# Minibinder replacements against a putative Xre family DNA-binding protein

The target was a bacterial putative Xre family DNA-binding protein.

Target sequence: MDMRRLVGRNAARIRRQKGLTQEQLAERSGLSQQYISGLEQGRRNPTVVTLFELATALGVSHVDLVQPD

Starting minibinder: SNLTDAEKRERVQKYIAKMAETAKADGDEEMQTFVKALGELVEVMAKRPGVNAIDALGFLLQLQHPKDAEPLVKFFKKHPGLKADLDALLAQ

Predicted structure:
């Protein structure tokens, strides 16, 4: 399983659990909706900085985004 | 000649410790937080089958866009020896 798919699935799961749309997550994180969509589909390789921004916007720890599924 | 997974973990841990010491010496609290998170993420990712610590480090520091790496660019401009060490480590 590649890491991009793992991060994408975790981000999508947590976003839905928090009741956020991709647009709302984009607004909170300062990332574009297109970036969020691509990230959730496993098409993006987020850096540590991006993982921090996403975790903050989602109200979780950055390690939650890389947990094994 | 190839490193074991344990040897890869040790080299990555030493490199991350050097980054942390450098960020602390700079008084750079943002980079200290970044490096702590980097170490935690590497540890979790390297537990996956087929993923070693060098690959995890490369994934977390790989640039897709220049702006995603801006904090690292500033840090490595100040510490070009750390950038050279990183490039050598990722070539393993």
């Amino acid at each position: 399983m590649d890491m991009r798919r793992l991060v994408g699935r975790n981000a999508a799961r947590i976003r839905r659990q928090k009741g956020l749309t991709q647009e709302q997550l984009a607004e909170r994180s300062g990332l574009s909706q297109q970036y969020i969509s691509g990230l959730e589909q496993g098409r993006r390789n987020p850096t540590v900085v991006t993982l921090f921004e996403l975790a903050t916007a989602l109200g979780v720890s950055h390690v939650d985004l890389v947990q094994p599924d | 000649s190839n490193l074991t997974d344990a040897e890869k973990r040790e080299r990555v841990q030493k490199y991350i410790a050097k980054m942390a010491e450098t960020a602390k010496a700079d008084g750079d609290e943002e980079m200290q937080t970044f490096v702590k998170a980097l170490g935690e993420l590497v540890e979790v990712m390297a537990k996956r089958p087929g993923v070693n610590a060098i690959d995890a480090l490369g994934f977390l520091l790989q640039l897709q866009h220049p702006k995603d790496a801006e904090p690292l660019v500033k840090f490595f401009k100040k510490h070009p020896g750390l950038k050279a060490d990183l490039d050598a480590l990722l070539a393993q």

All structures and changes in binding described here were predicted by computation, and none was checked by measurement.

## Binder helix 2 and the surrounding loops and helices

The first candidate carried H65N, in the binder loop after helix 3. The starting design had no reliable placement on the target, so none of its residues had assignable contacts. Predicted binding of H65N was on par with that of the parent sequence, which was retained. The placement stayed uncertain.

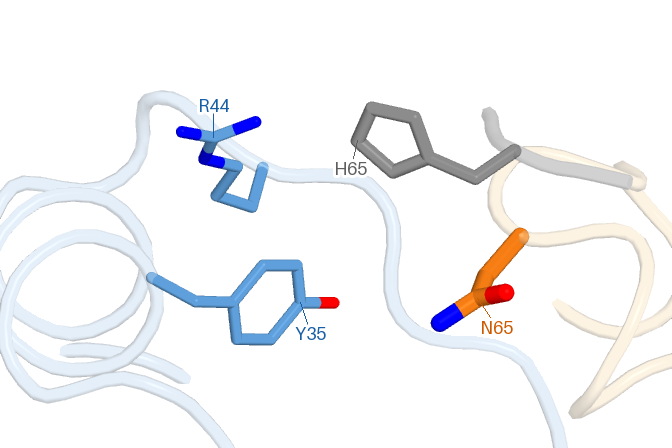
H65N, with the old side chain in gray, the new one in orange, and target Y35 and R44 in blue. The close-ups each come from a single predicted structure, whose polar contacts are dashed; the text goes by what most predictions agree on, which may be fewer bonds.

M45T+A56M+H65E+D68Y changed helix 2, helix 3, the same loop and helix 4, respectively. In a word, the prediction was worse. With no dependable model of the complex, the loss could not be traced to any one replacement.

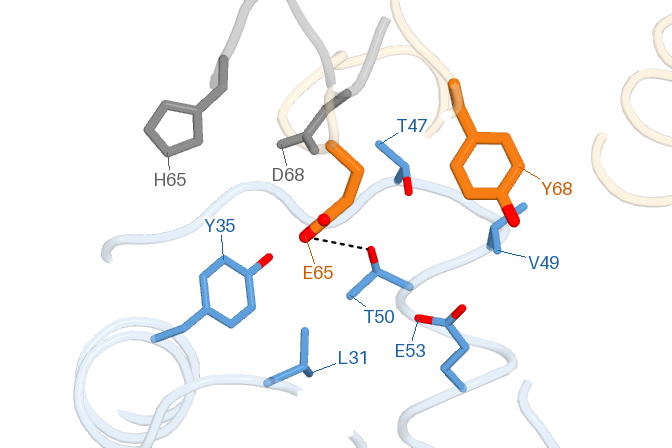
D68Y and H65E near target Y35, T47, V49 and E53, with the old binder superimposed on the new pose.

V44T exchanged a methyl group for a hydroxyl in helix 2. With it included, the binder was expected to track the parent sequence closely. It still had no settled position on the target, and valine was kept.

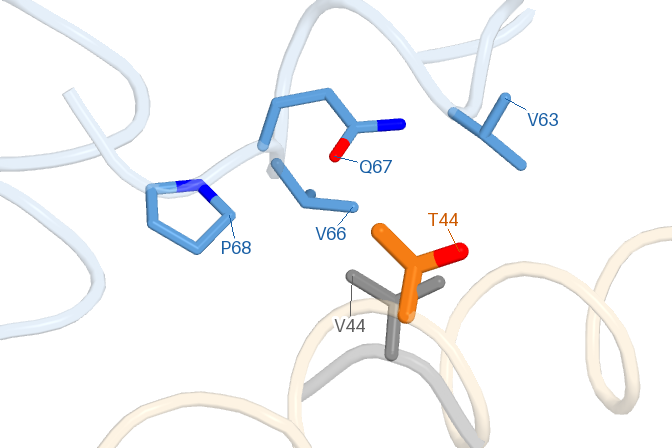
V44T beside target V63, V66, Q67 and P68.

L38M+L41I+M45D+F59Q altered three hydrophobic residues in helix 2 and one in helix 3. Computed against the parent sequence, the outcome was negative for binding. Losing nonpolar surface at 45 and 59 may have mattered, but there were no trustworthy contacts to support that reading.

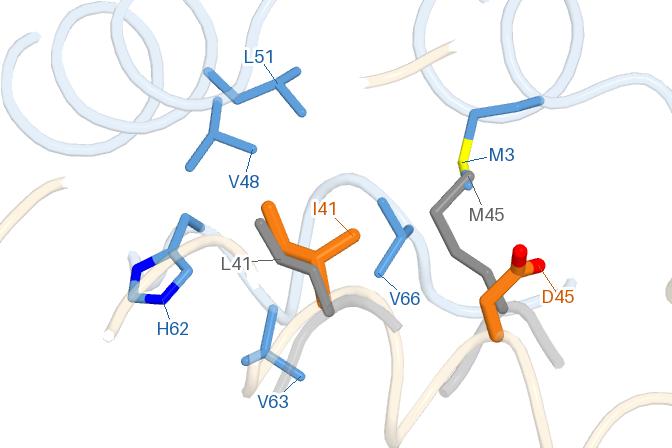
L41I and M45D among target M3, V48, L51, H62, V63 and V66.

L41F+V44W+R48K+H65Y put aromatic rings into helix 2, lysine into the following loop and tyrosine into the loop after helix 3. The modelled association was plausibly less stable than that of the parent sequence. Its geometry remained unresolved, and so did the cause.

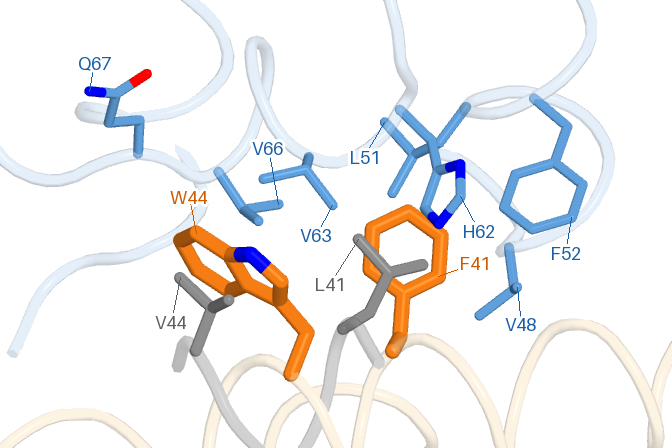
L41F and V44W with target V48, F52, H62, V63 and V66.

T33I+A37V+V51I+L72I, again made on the starting design, placed β-branched aliphatic residues at two sites in helix 2, one in the following loop and one in helix 4. This candidate's predicted binding was stronger, and it became the parent sequence.

The binder now had a defined position. Its V37 lay against target V48, F52 and H62, and its I51 against target M3, while I33 and I72 made no consistent contact. Valine may have filled a hydrophobic patch that alanine could not, although the four replacements were not tested separately here.

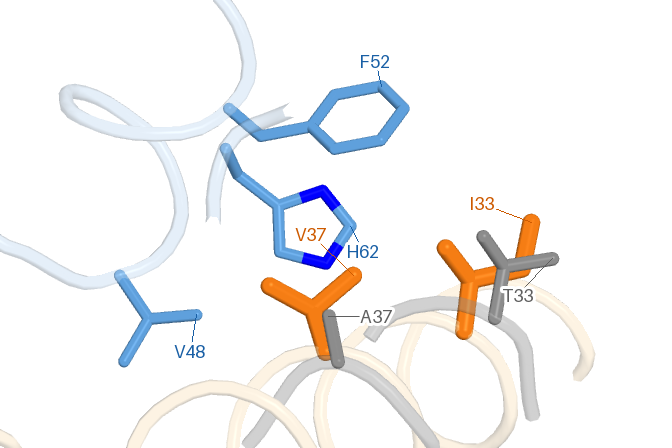
A37V and T33I with target V48, F52 and H62.

## Around target M3 and H62

A56M enlarged a helix 3 alanine that only grazed target M3. The predicted binding of this variant was weaker than that of the parent sequence. Methionine made no more of that contact than alanine had. Elsewhere, binder I51 reached target M1, binder V44 lost target Q67, and binder R48 left target L6 and R9. The extra bulk probably shifted the interface without adding useful packing of its own.

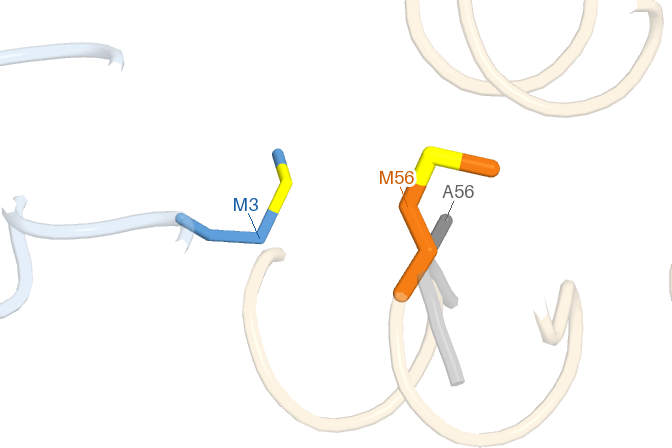
A56M next to target M3.

A56D put a carboxylate at the same site on the fringe of target M3. The short verdict on this prediction was much worse, and the binder could no longer be placed reliably. A charge beside a nonpolar side chain is likely costly to desolvate. Together, the two replacements suggested a site suited to something small and uncharged.

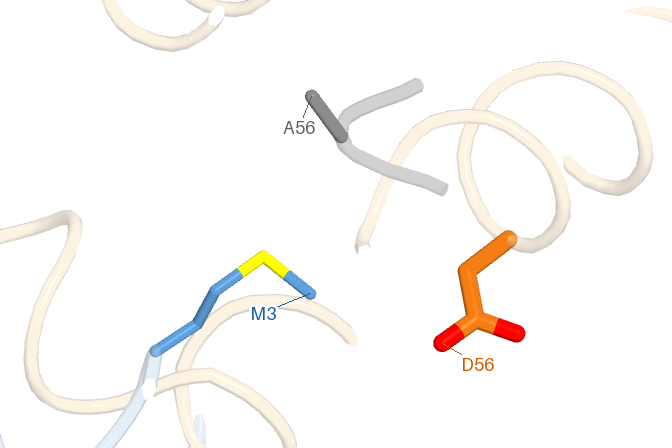
A56D near target M3, with the variant superimposed on the parent's pose.

E40M replaced the helix 2 glutamate that hydrogen-bonded to target H62. With methionine there, the binder was expected to fall far short of the parent sequence. No convincing binding mode remained, perhaps because a thioether is a poor substitute for a carboxylate as a hydrogen-bond acceptor.

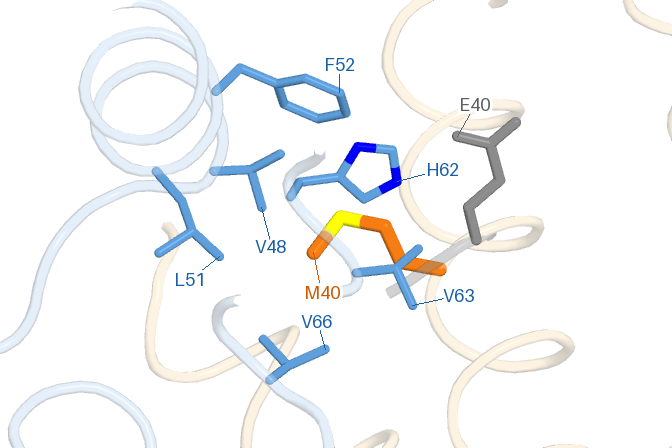
E40M with target H62 and the surrounding V48, L51, F52, V63 and V66.

E40G removed that hydrogen-bonding side chain altogether. The computed comparison with the parent sequence was negative for binding, though less severely than for methionine, and the placement was again uncertain. Glycine can also loosen a helix, but the simplest inference from both candidates was that the bond to target H62 helped locate the binder.

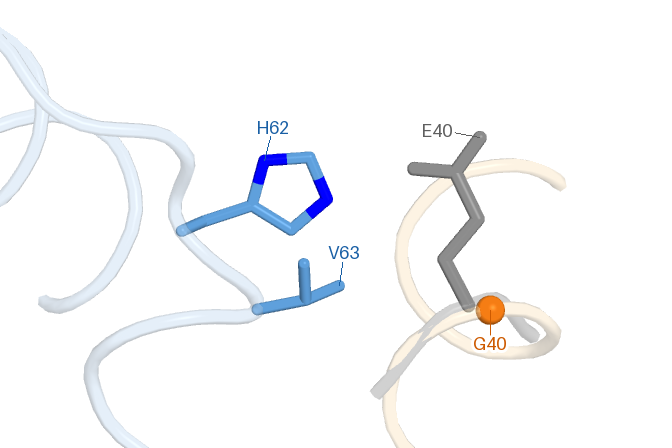
E40G beside target H62 and V63.

F59I changed a helix 3 phenylalanine that rested on target M3, R4 and N45. Introducing it was predicted to lower binding sharply, and the complex lost its defined arrangement. The ring had bridged two separate stretches of the target chain, which the shorter isoleucine probably could not span.

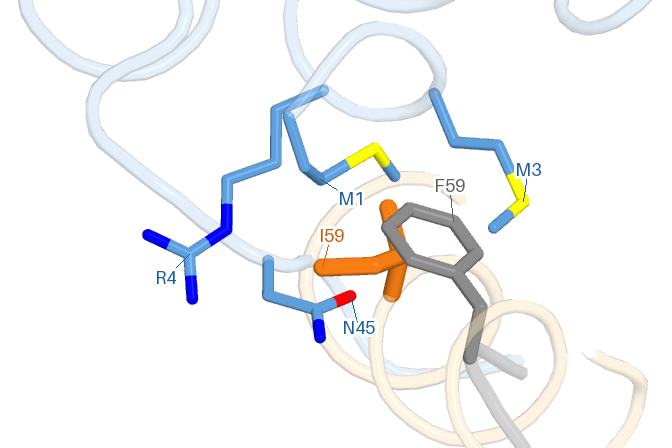
F59I with target M1, M3, R4 and N45, the variant overlaid on the parent's pose.

## The binder loops

R48A trimmed a loop arginine that touched target L6 and formed a salt bridge with target D69, but also sat close to the positive charge of target R9. The modelled interface was plausibly far more stable, and this candidate became the parent sequence.

Binder A48 nestled against target P68. Relief from repulsion, along with a snug fit for the methyl group, seemed to outweigh the lost salt bridge. The earlier lysine had kept the charge, but came with too many other replacements to test that idea.

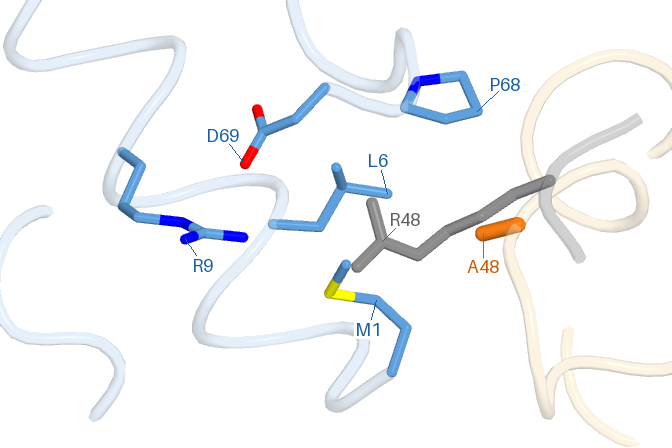
R48A among target M1, L6, R9, P68 and D69.

H65Y, this time alone, replaced the loop histidine that now leaned on target Y35. Its predicted binding was much weaker than that of the parent sequence, with no credible placement. The larger ring may not have fitted there. The smaller asparagine had been neutral, although only in a design that already lacked a defined position.

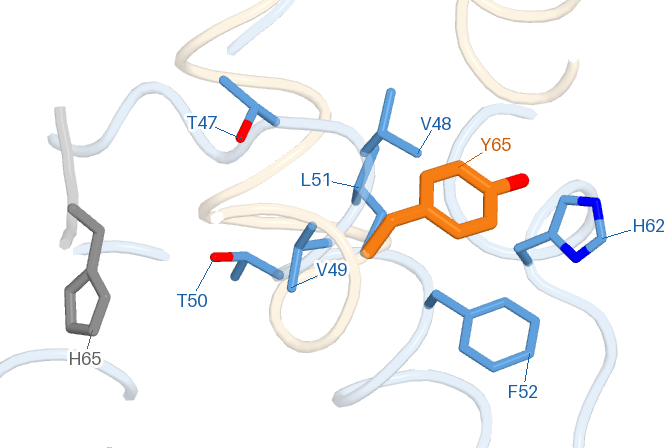
H65Y with target T47, V48, V49 and T50, the variant overlaid on the parent's pose.

I51V restored the original valine at a loop site where isoleucine contacted target M1 and M3. In a word, the prediction was neutral, and I51 stayed. Valine kept target M3 and gave up M1, so the M1 contact appeared to be worth little in this background.

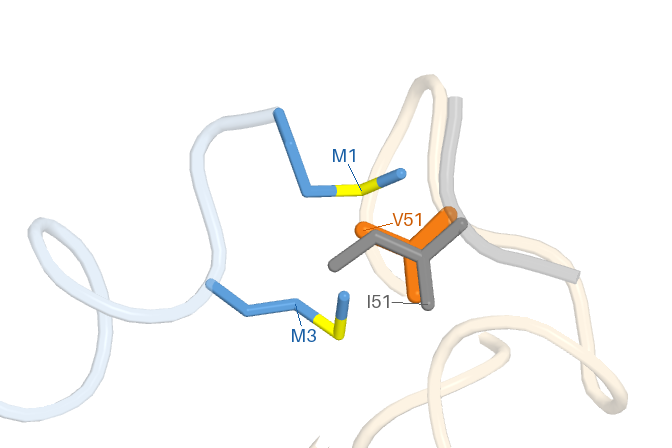
I51V beside target M1 and M3.

## Around target V48, V49 and V63

L38M replaced a helix 2 leucine in contact with target V48. Carrying it, the binder was expected to underperform the parent sequence. Methionine still touched target V48, and binder L60 now did too, so the contacts did not explain the loss. The cost of ordering a more flexible side chain was one possibility.

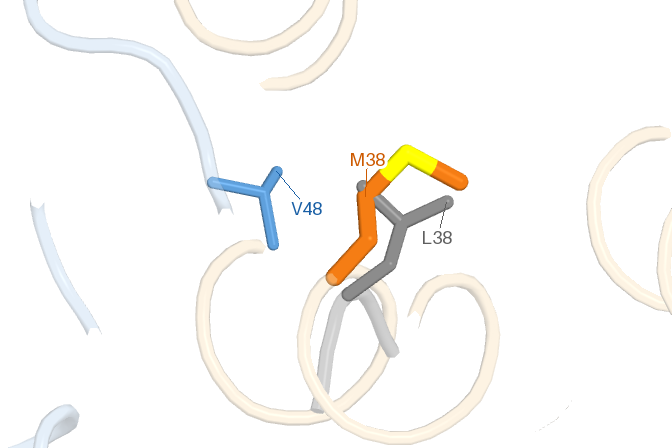
L38M against target V48.

F34I exchanged a helix 2 phenylalanine, which lay over target V48 and V49, for a smaller branched residue. Introducing it was predicted to raise binding, and it was carried forward into the parent sequence.

Isoleucine kept both valine contacts. In addition, binder E40 now packed against target H62, binder L60 against target V48, and binder I72 against target V49. Removing the ring probably let the neighbouring helices settle closer. The L60 contact was unlikely to be the whole explanation, since it had also appeared with L38M.

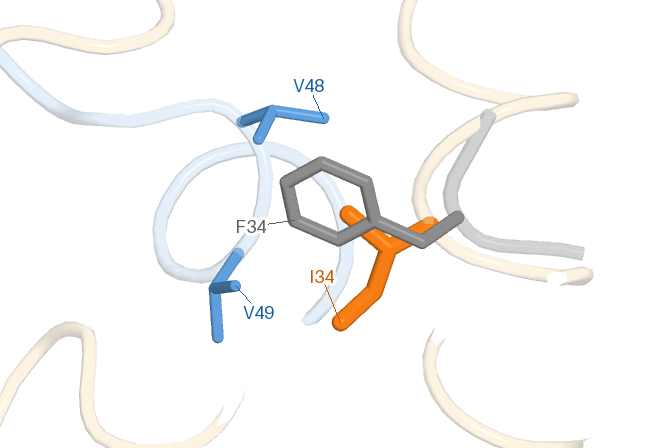
F34I against target V48 and V49.

V44T was tried again, now that this helix 2 valine had identifiable partners in target V63, V66 and Q67. The modelled interface was plausibly as stable as before, and the parent sequence was kept. Threonine held the same partners, though binder L41 lost touch with target V63. Its near-identical shape likely made the hydroxyl tolerable.

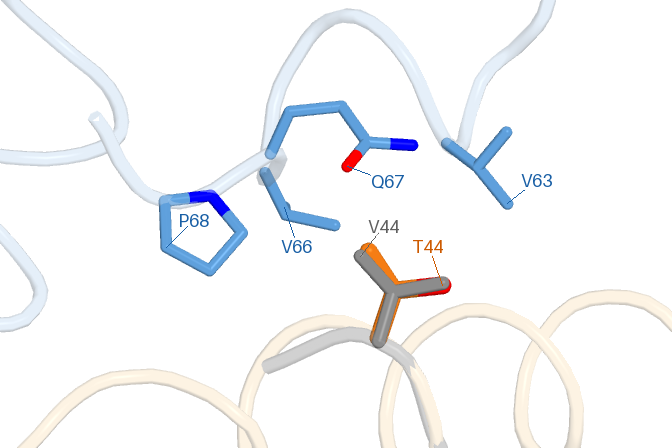
V44T with target V63, V66, Q67 and P68.

P71K put a long, charged side chain in place of a helix 4 proline that just brushed target V49. Computed against the parent sequence, the outcome was strongly negative for binding, and the binder's position became uncertain. So slight a contact could hardly account for that. Proline may have shaped this part of the helix, or lysine may have brought charge too near a hydrophobic surface.

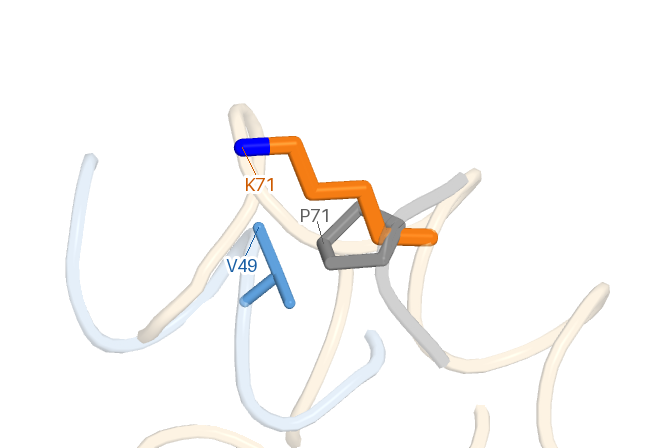
P71K near target V49, with the variant superimposed on the parent's pose.

## The interface as a whole

The best design was T33I+F34I+A37V+R48A+V51I+L72I. It was predicted to bind far better than the starting design, through a well-defined interface.

Final sequence: SNLTDAEKRERVQKYIAKMAETAKADGDEEMQIIVKVLGELVEVMAKAPGINAIDALGFLLQLQHPKDAEPIVKFFKKHPGLKADLDALLAQ

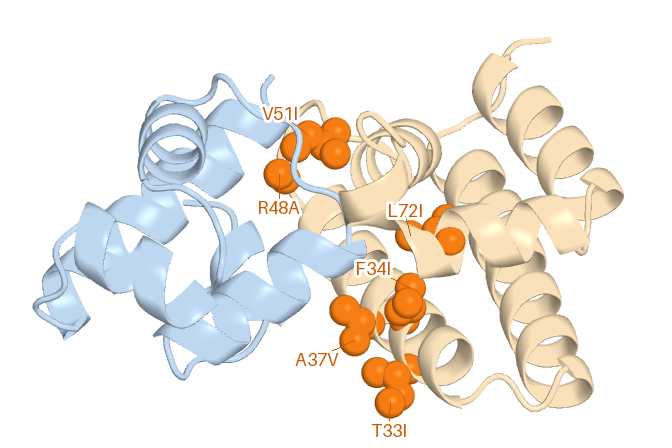
The final complex, with the target in pale blue, the binder in pale orange, and side chains that differ from the start as orange spheres.

The predictions favored a largely aliphatic face on binder helix 2. Binder I34, V37 and L38 gathered around target V48, with I34 also reaching target V49 and V37 reaching target F52 and H62. Binder L41 spanned target V48, L51, H62, V63 and V66, and binder V44 and M45 extended the strip to target Q67 and M3, respectively. Isoleucine was preferred to phenylalanine at 34 and leucine to methionine at 38, while 44 accepted valine or threonine.

Around that strip, the models favored glutamate at binder position 40 to hydrogen-bond with target H62, and phenylalanine at 59 to cover target M3, R4, V7, N45 and P46. The final model also had a main-chain hydrogen bond between binder L60 and target V48, a hydrogen bond from binder Q62 to target N45, and binder I72 against target V49, none tested on its own. In the loop after helix 2, a small neutral residue suited position 48, and isoleucine or valine served at 51.

The predictions argued against arginine at binder position 48 near target R9, bulk or negative charge at 56, tyrosine at 65, lysine in place of P71, and giving up either the carboxylate at 40 or the aromatic ring at 59.